The target was an LRR-RLK, a leucine-rich repeat receptor-like kinase from lamiids, possibly just one domain of it.

Target sequence: MGLSGNLDVNTLSQLTNLLTISIMNNNFEGPFPNVKKIGGRLRGMFLSNNRFSGELPDDAFAGMKSIRRILMANNEFTGKIPTSLLGIPKLVELQIQNNKFNGTIPAFSQEDFQINVANNRLEGPIPSQLSSQSATSFAG

Starting binder sequence: DDELFDRLERQLRRLFLEDPDVRPNAYVIFSLDDDKDVGLDIDEDGNIDVIEIVNGEEKTKRYRAPSDPEARRKTLNRQIKRVIRLLR

The two are predicted to dock like this:
Amino acid sequence: MGLSGNLDVNTLSQLTNLLTISIMNNNFEGPFPNVKKIGGRLRGMFLSNNRFSGELPDDAFAGMKSIRRILMANNEFTGKIPTSLLGIPKLVELQIQNNKFNGTIPAFSQEDFQINVANNRLEGPIPSQLSSQSATSFAG
Amino acid sequence: DDELFDRLERQLRRLFLEDPDVRPNAYVIFSLDDDKDVGLDIDEDGNIDVIEIVNGEEKTKRYRAPSDPEARRKTLNRQIKRVIRLLR
């Protein structure tokens, strides 16, 4: 049994020296936190193994120029994978496996990029830009 | 800014202390831009690790959970304040 309740993103956004926050392995519920307010200095966001739910806005990751790792595996997120992730220049790891995302996989073109979208409700082809990824990243 | 850290302390107190159910295995880590990680980890038995890693050197300290629930809450509150001091 882990932490629950509301994460106050406004307070976190005022920690101008914050590079990474991890709240993995808790019992947080409710919607994806509005992390745009934390700004462009964030290098990592680790939300895996919680009970977050709902859809992410398509612009959920707008302005995140420095983020390298987004780990959101093992939650209950729905809706489409946000296309704002395509605009993250330094993104090298996206883990969203074991959620309820639908729609198609966006054509990520970041260098040295690792993705895992296994065990979701995705459809359509695996983009050719991702042909080097392990097949297990797309299982399910 | 003292007001910022007061708000952050209240958020951690709300997250860690205000649910009457014990929250074993609770976890939060902040990584800062001076190669400093600060956090709080509560294991299944309620023991508290105050996580501090500075330039790769681990300075994490472990505090045993008192058997008395009020003493456990007081101990956890003290360690939340320590985390806030480390974040300043």

Every structure here was computed, and every verdict on binding is a prediction from those models rather than a measurement.

## Candidate 1: L8I, A26F, Y27F

We begin with L8I, A26F and Y27F, which together gave reason to expect weaker binding than the starting design, our first incumbent. The binder's helical L8 had rested against target T11 and L15. On its strand, A26 had touched target L3, and the backbone of Y27 had hydrogen-bonded to target N26. The candidate had no reliable docking, so the cause remained unclear.

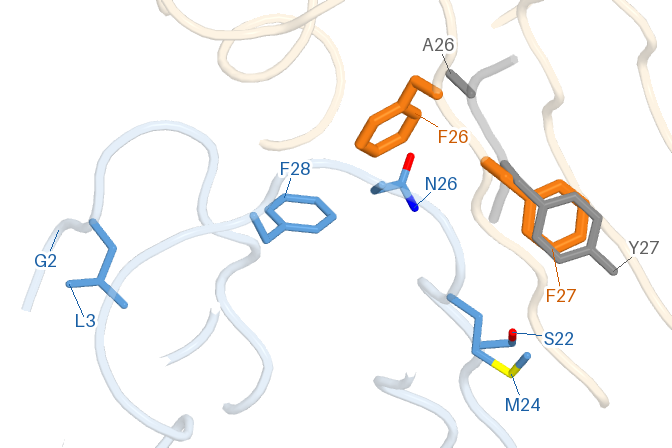
Y27F and A26F near target G2, L3, M24 and N26, with old side chains gray, new ones orange and target residues blue. In every panel, a dashed line is a polar contact in that particular model; the description keeps to bonds found in a majority of the models.

## Candidate 2: D34E

Introducing D34E was predicted to leave binding about the same. The loop aspartate had made no lasting contact, while the longer glutamate reached target L19 and formed a salt bridge with target R43. Next door, binder D33 gained a hydrogen bond to target N17 but let go of L19. An attractive charge pair had brought no clear benefit, and the incumbent stayed.

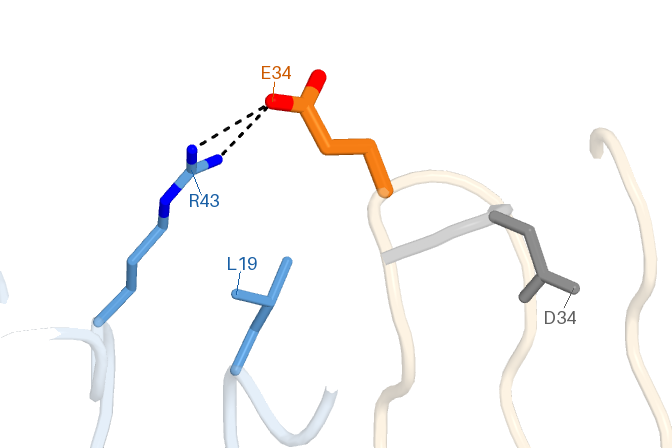
D34E with target L19 and R43, the old binder laid onto the new pose.

## Candidate 3: A26P

Now note A26P, which weakened predicted affinity. The alanine had sat against target L3, and with proline no dependable complex emerged. Proline restricts the backbone and lacks an amide hydrogen, so it may have distorted the strand.

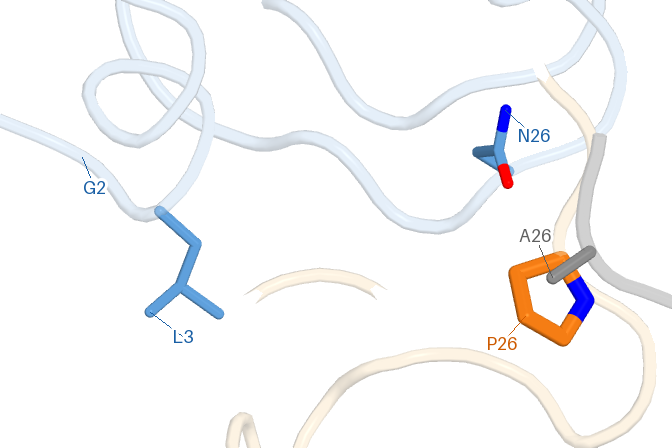
A26P beside target G2, L3 and N26.

## Candidate 4: L32N

L32N was flagged for a possible loss of affinity. The leucine had nestled against target N17 and L18, whereas the asparagine version could not be placed with confidence. Presumably a polar amide was a poor replacement for hydrocarbon beside a target leucine.

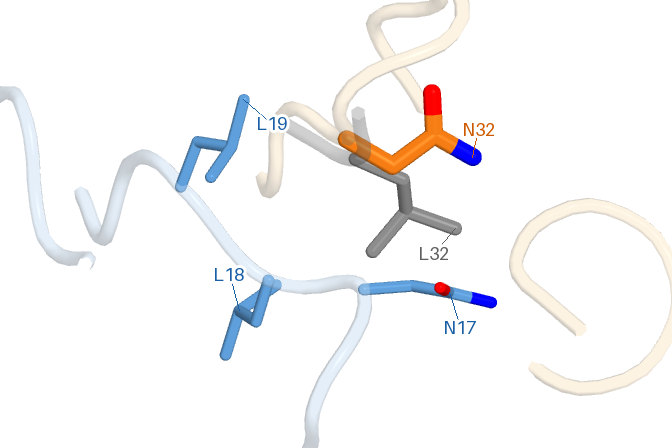
L32N beside target N17, L18 and L19.

## Candidate 5: L15H, F16N, D33N

Modelled against the target, L15H, F16N and D33N showed little change in affinity, and the incumbent stayed. Binder position 15 lost target F28, position 16 traded target L3 for a brush with M24 and N25, and position 33 lost its hold on target N17 and L19. But the binder had docked differently, so this said little about tolerance in the original arrangement.

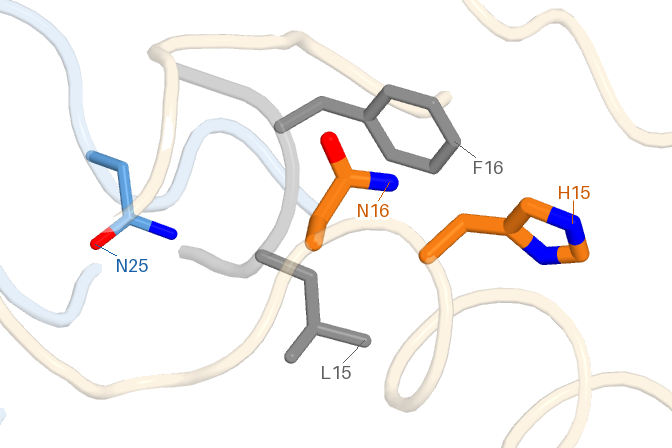
L15H and F16N near target N25, the old binder laid onto the new pose.

## Candidate 6: R7S, Q11M, D34E

With R7S, Q11M and D34E, there was reason to expect stronger binding, and all three were carried into a new incumbent. On the helix, S7 lay against target T11, giving up the arginine's hydrogen bond to target Q14. M11 dropped the glutamine's bond to the backbone of target D8, but still packed there and reached target L12. E34 again paired with target R43.

Since D34E alone had changed little, the helix substitutions probably mattered, perhaps through methionine's nonpolar contact, though neither was tested alone.

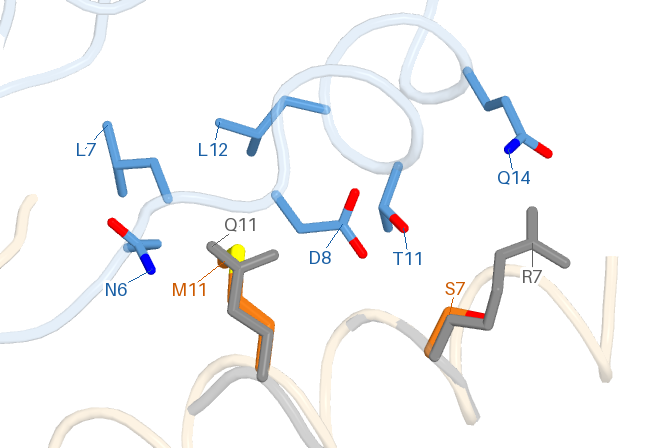
Q11M and R7S facing target D8, T11, L12 and Q14.

## Candidate 7: V28N, I29L, D33M

Introducing V28N, I29L and D33M was predicted to lower binding sharply. In the incumbent, V28 had grazed target S22 and I23, while I29 and D33 had paired backbone to backbone with target S22 and N17. No credible docking remained, and we could not divide the blame.

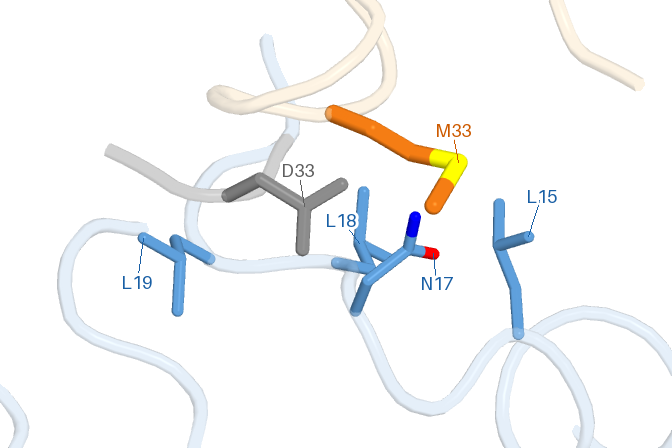
D33M near target N17, L18 and L19, laid onto the earlier design's pose.

## Candidate 8: N25G

Next, N25G left predicted affinity much as it was, and was not kept. The asparagine had only skimmed target G2, N25 and N26, and glycine still skimmed the last two. That side chain apparently contributed little.

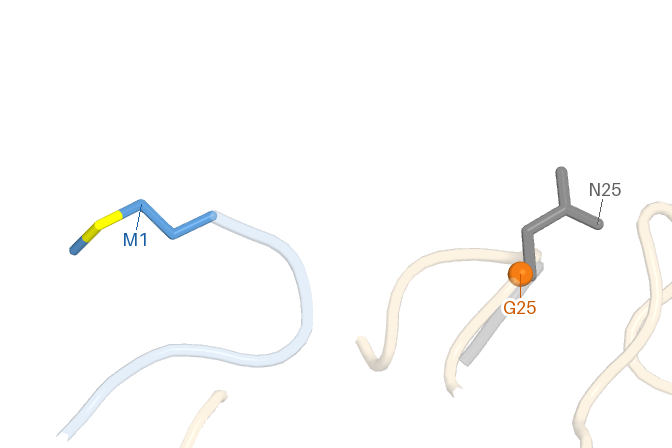
N25G with target M1.

## Candidate 9: P24I, F30N, E34M

P24I, F30N and E34M raised a flag for a large predicted loss, with no trustworthy complex. Binder P24 had met target M1 and G2, F30 had covered target L18 and I21, and E34 had paired with target R43. Placing asparagine on a hydrophobic patch was a plausible cause, but it was not isolated.

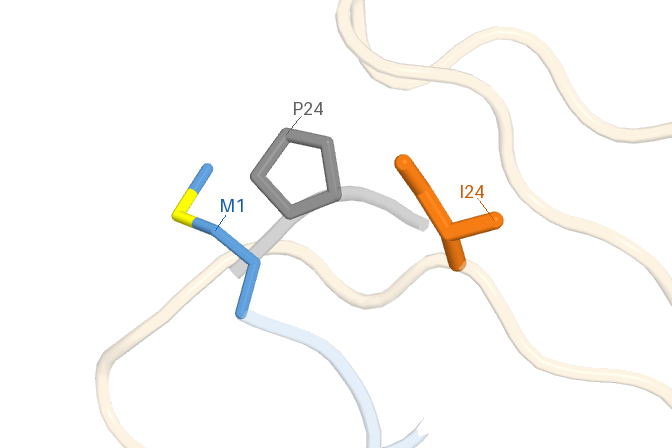
P24I near target M1, laid onto the earlier design's pose.

## Candidate 10: L8F, M11D, V28E

The variant with L8F, M11D and V28E showed a steep fall in computed affinity, and its placement was uncertain. Binder L8 had touched target T11, M11 had met target D8 and L12, and V28 had lain near target I23. The new aspartate could have repelled D8, and the glutamate may have put charge in nonpolar surroundings.

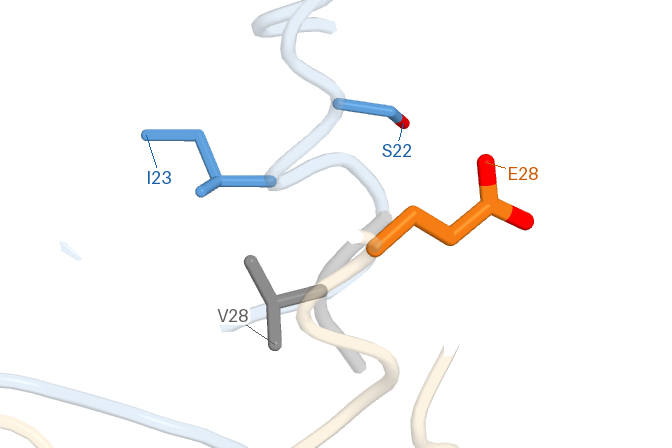
V28E near target S22 and I23, laid onto the earlier design's pose.

## Candidate 11: V28N

V28N alone gave reason to expect far weaker binding. The valine had made only glancing contact with target S22 and I23, yet replacing it left no convincing docking. Those contacts hardly explained the loss. Valine's branched, hydrophobic side chain may have supported the strand itself, which would fit both earlier candidates with polar residues here.

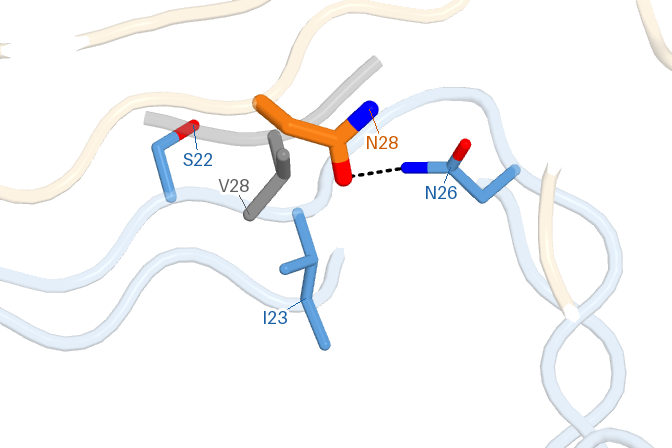
V28N beside target S22, I23 and N26.

## Candidate 12: A26G, I29V, F30H

Introducing A26G, I29V and F30H was expected to cut binding heavily. These strand positions had met target G2 and L3, S22, and L18 and I21, respectively, and the complex now became unreliable. Each substitution removed hydrophobic surface, so their effects may have added up.

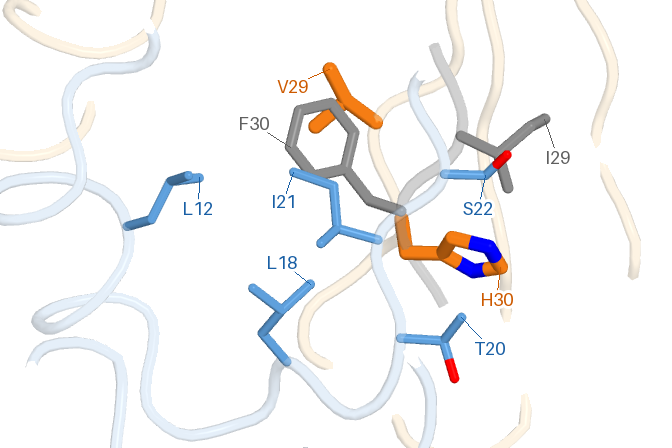
F30H and I29V near target L18, I21 and S22, laid onto the earlier design's pose.

## Candidate 13: L15H

Consider L15H on its own, which weakened predicted affinity. Like leucine, the histidine touched target F28, and it added contact with target L3 and a hydrogen bond to the backbone of target S4. Meanwhile, binder P24 lost target M1 and G2. The new bond perhaps failed to repay that disturbance, although this substitution had been tolerated in candidate 5's different docking.

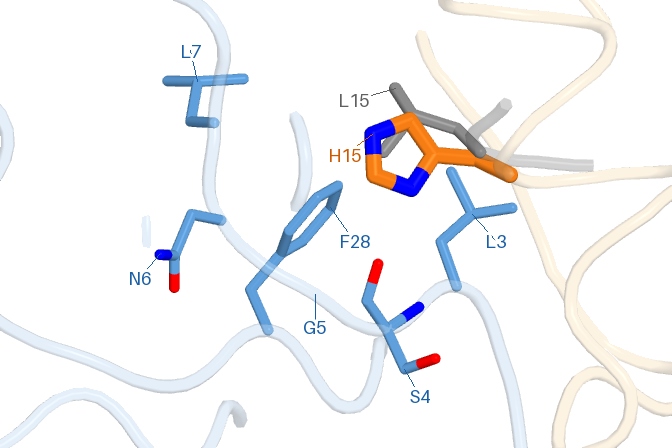
L15H among target L3, S4 and F28.

## Candidate 14: F16I

F16I was flagged as probably neutral for predicted affinity, and was not adopted. Isoleucine lost the ring's contact with target L3, while binder P24 and A26 slipped off the target's first residues. Curiously, P24 had come away just as in the previous candidate, so that separation alone could not explain the earlier loss.

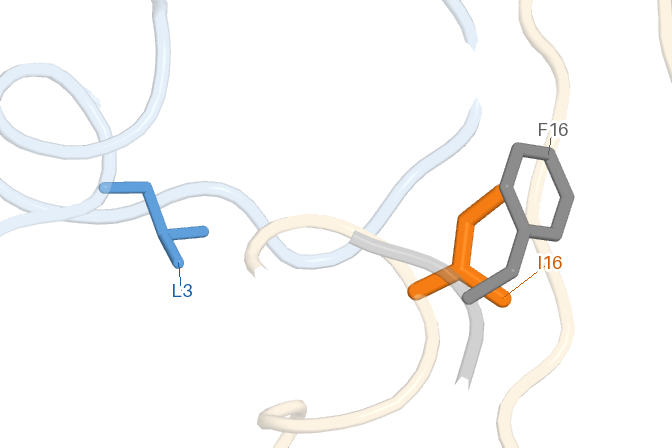
F16I beside target L3.

## Candidate 15: N25G, A26P, D33F

Modelled together, N25G, A26P and D33F showed a large loss of affinity and no dependable docking. N25G had been harmless alone, while A26P, facing target G2 and L3, had hurt the starting design. Phenylalanine may have added to the damage by removing the aspartate's side-chain hydrogen bond to target N17.

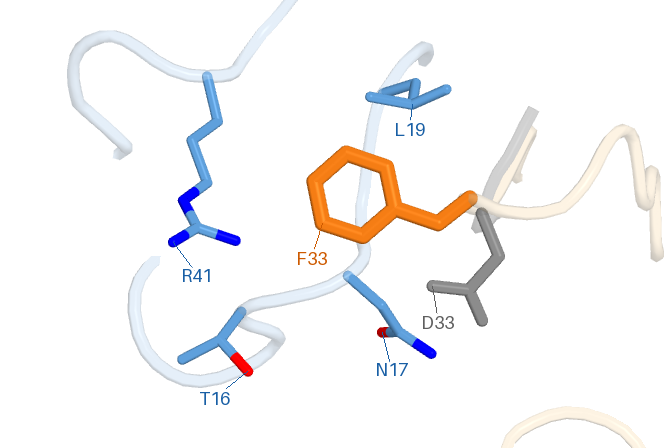
D33F near target T16, N17, L19 and R41.

## Candidate 16: F30L

For F30L, there was reason to expect neither stronger nor weaker binding, so the phenylalanine stayed. Leucine covered target L18 and I21 just as the ring had. This patch seemed to need hydrophobic bulk more than aromaticity, consistent with the losses in candidates carrying asparagine or histidine here.

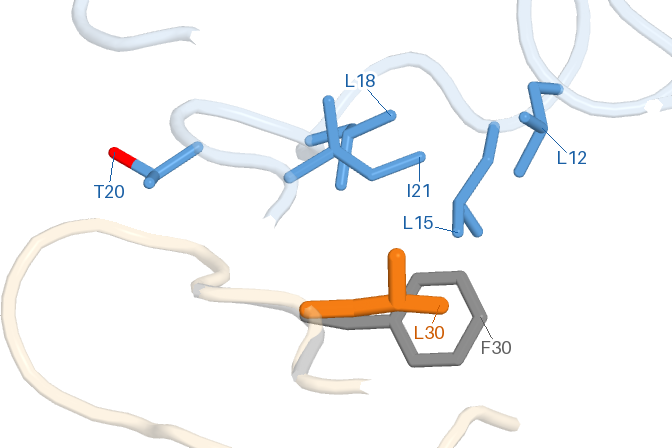
F30L facing target L18 and I21.

## Candidate 17: F5Y, Y27P, I29F

Introducing F5Y, Y27P and I29F was predicted to lower binding. Binder position 5 lost its faint contact with target L15, while F29 preserved the backbone pairing with target S22. P27 lost the backbone hydrogen bond to target N26, making proline a reasonable suspect, though contacts around the target's first residues also shifted.

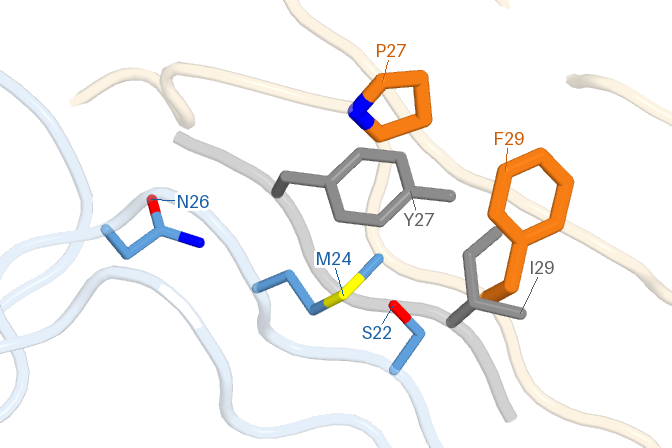
Y27P and I29F near target S22, M24 and N26.

## Candidate 18: Y27N

Note what happened with Y27N: predicted affinity improved greatly, and it became the incumbent. Asparagine kept the backbone hydrogen bond to target N26 and added one from its side chain to the backbone of target M24. Its short amide seemed well suited to reach a backbone group so close to the strand. Elsewhere, binder L4 gained contact with target L15, while L32, D33 and E34 each gave up some contact.

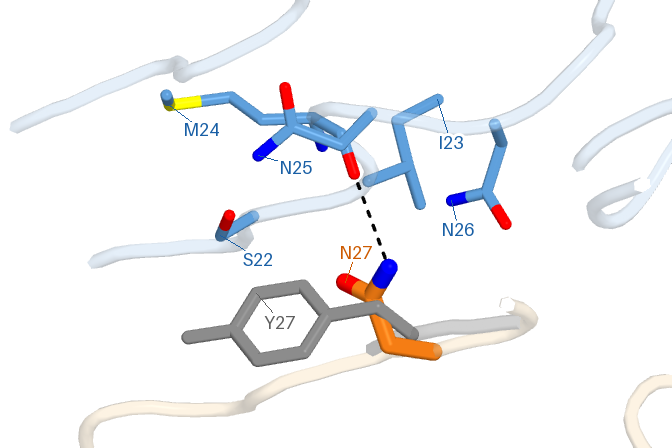
Y27N beside target M24, N25 and N26.

## What the predictions favor

That candidate was the best overall. It carried R7S, Q11M, Y27N and D34E, and was predicted to bind far better than the starting design.

Final binder sequence: DDELFDSLERMLRRLFLEDPDVRPNANVIFSLDEDKDVGLDIDEDGNIDVIEIVNGEEKTKRYRAPSDPEARRKTLNRQIKRVIRLLR

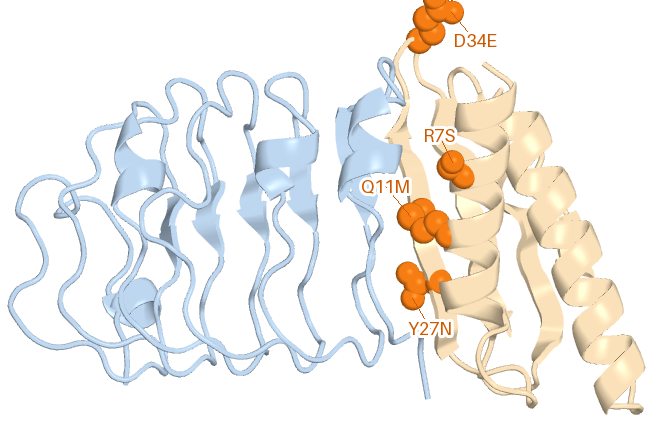
The final complex, with the target pale blue, the binder pale orange and side chains that differ from the start as orange spheres.

So what did this target want? The predictions favored a binder strand paired with the target's backbone, through I29 to target S22, S31 to target L19 and T20, and D33 to target N17. Along it, they favored alanine at 26, a short hydrogen-bonding asparagine at 27, valine at 28, phenylalanine or leucine at 30, and leucine at 32.

Beside the strand, they favored a largely nonpolar helix face, with binder L4, F5, L8 and M11 covering target T11, L12 and L15, and binder L15 against target L3 and F28. Binder R23 and P24 held the target's first residues in the final model. Positions 16, 25 and 34 looked more forgiving, and the salt bridge to target R43 seemed optional.

The things to avoid, on these predictions, were proline in the strand and polar replacements at binder positions 28 and 32, and probably at 15 and 30 as well.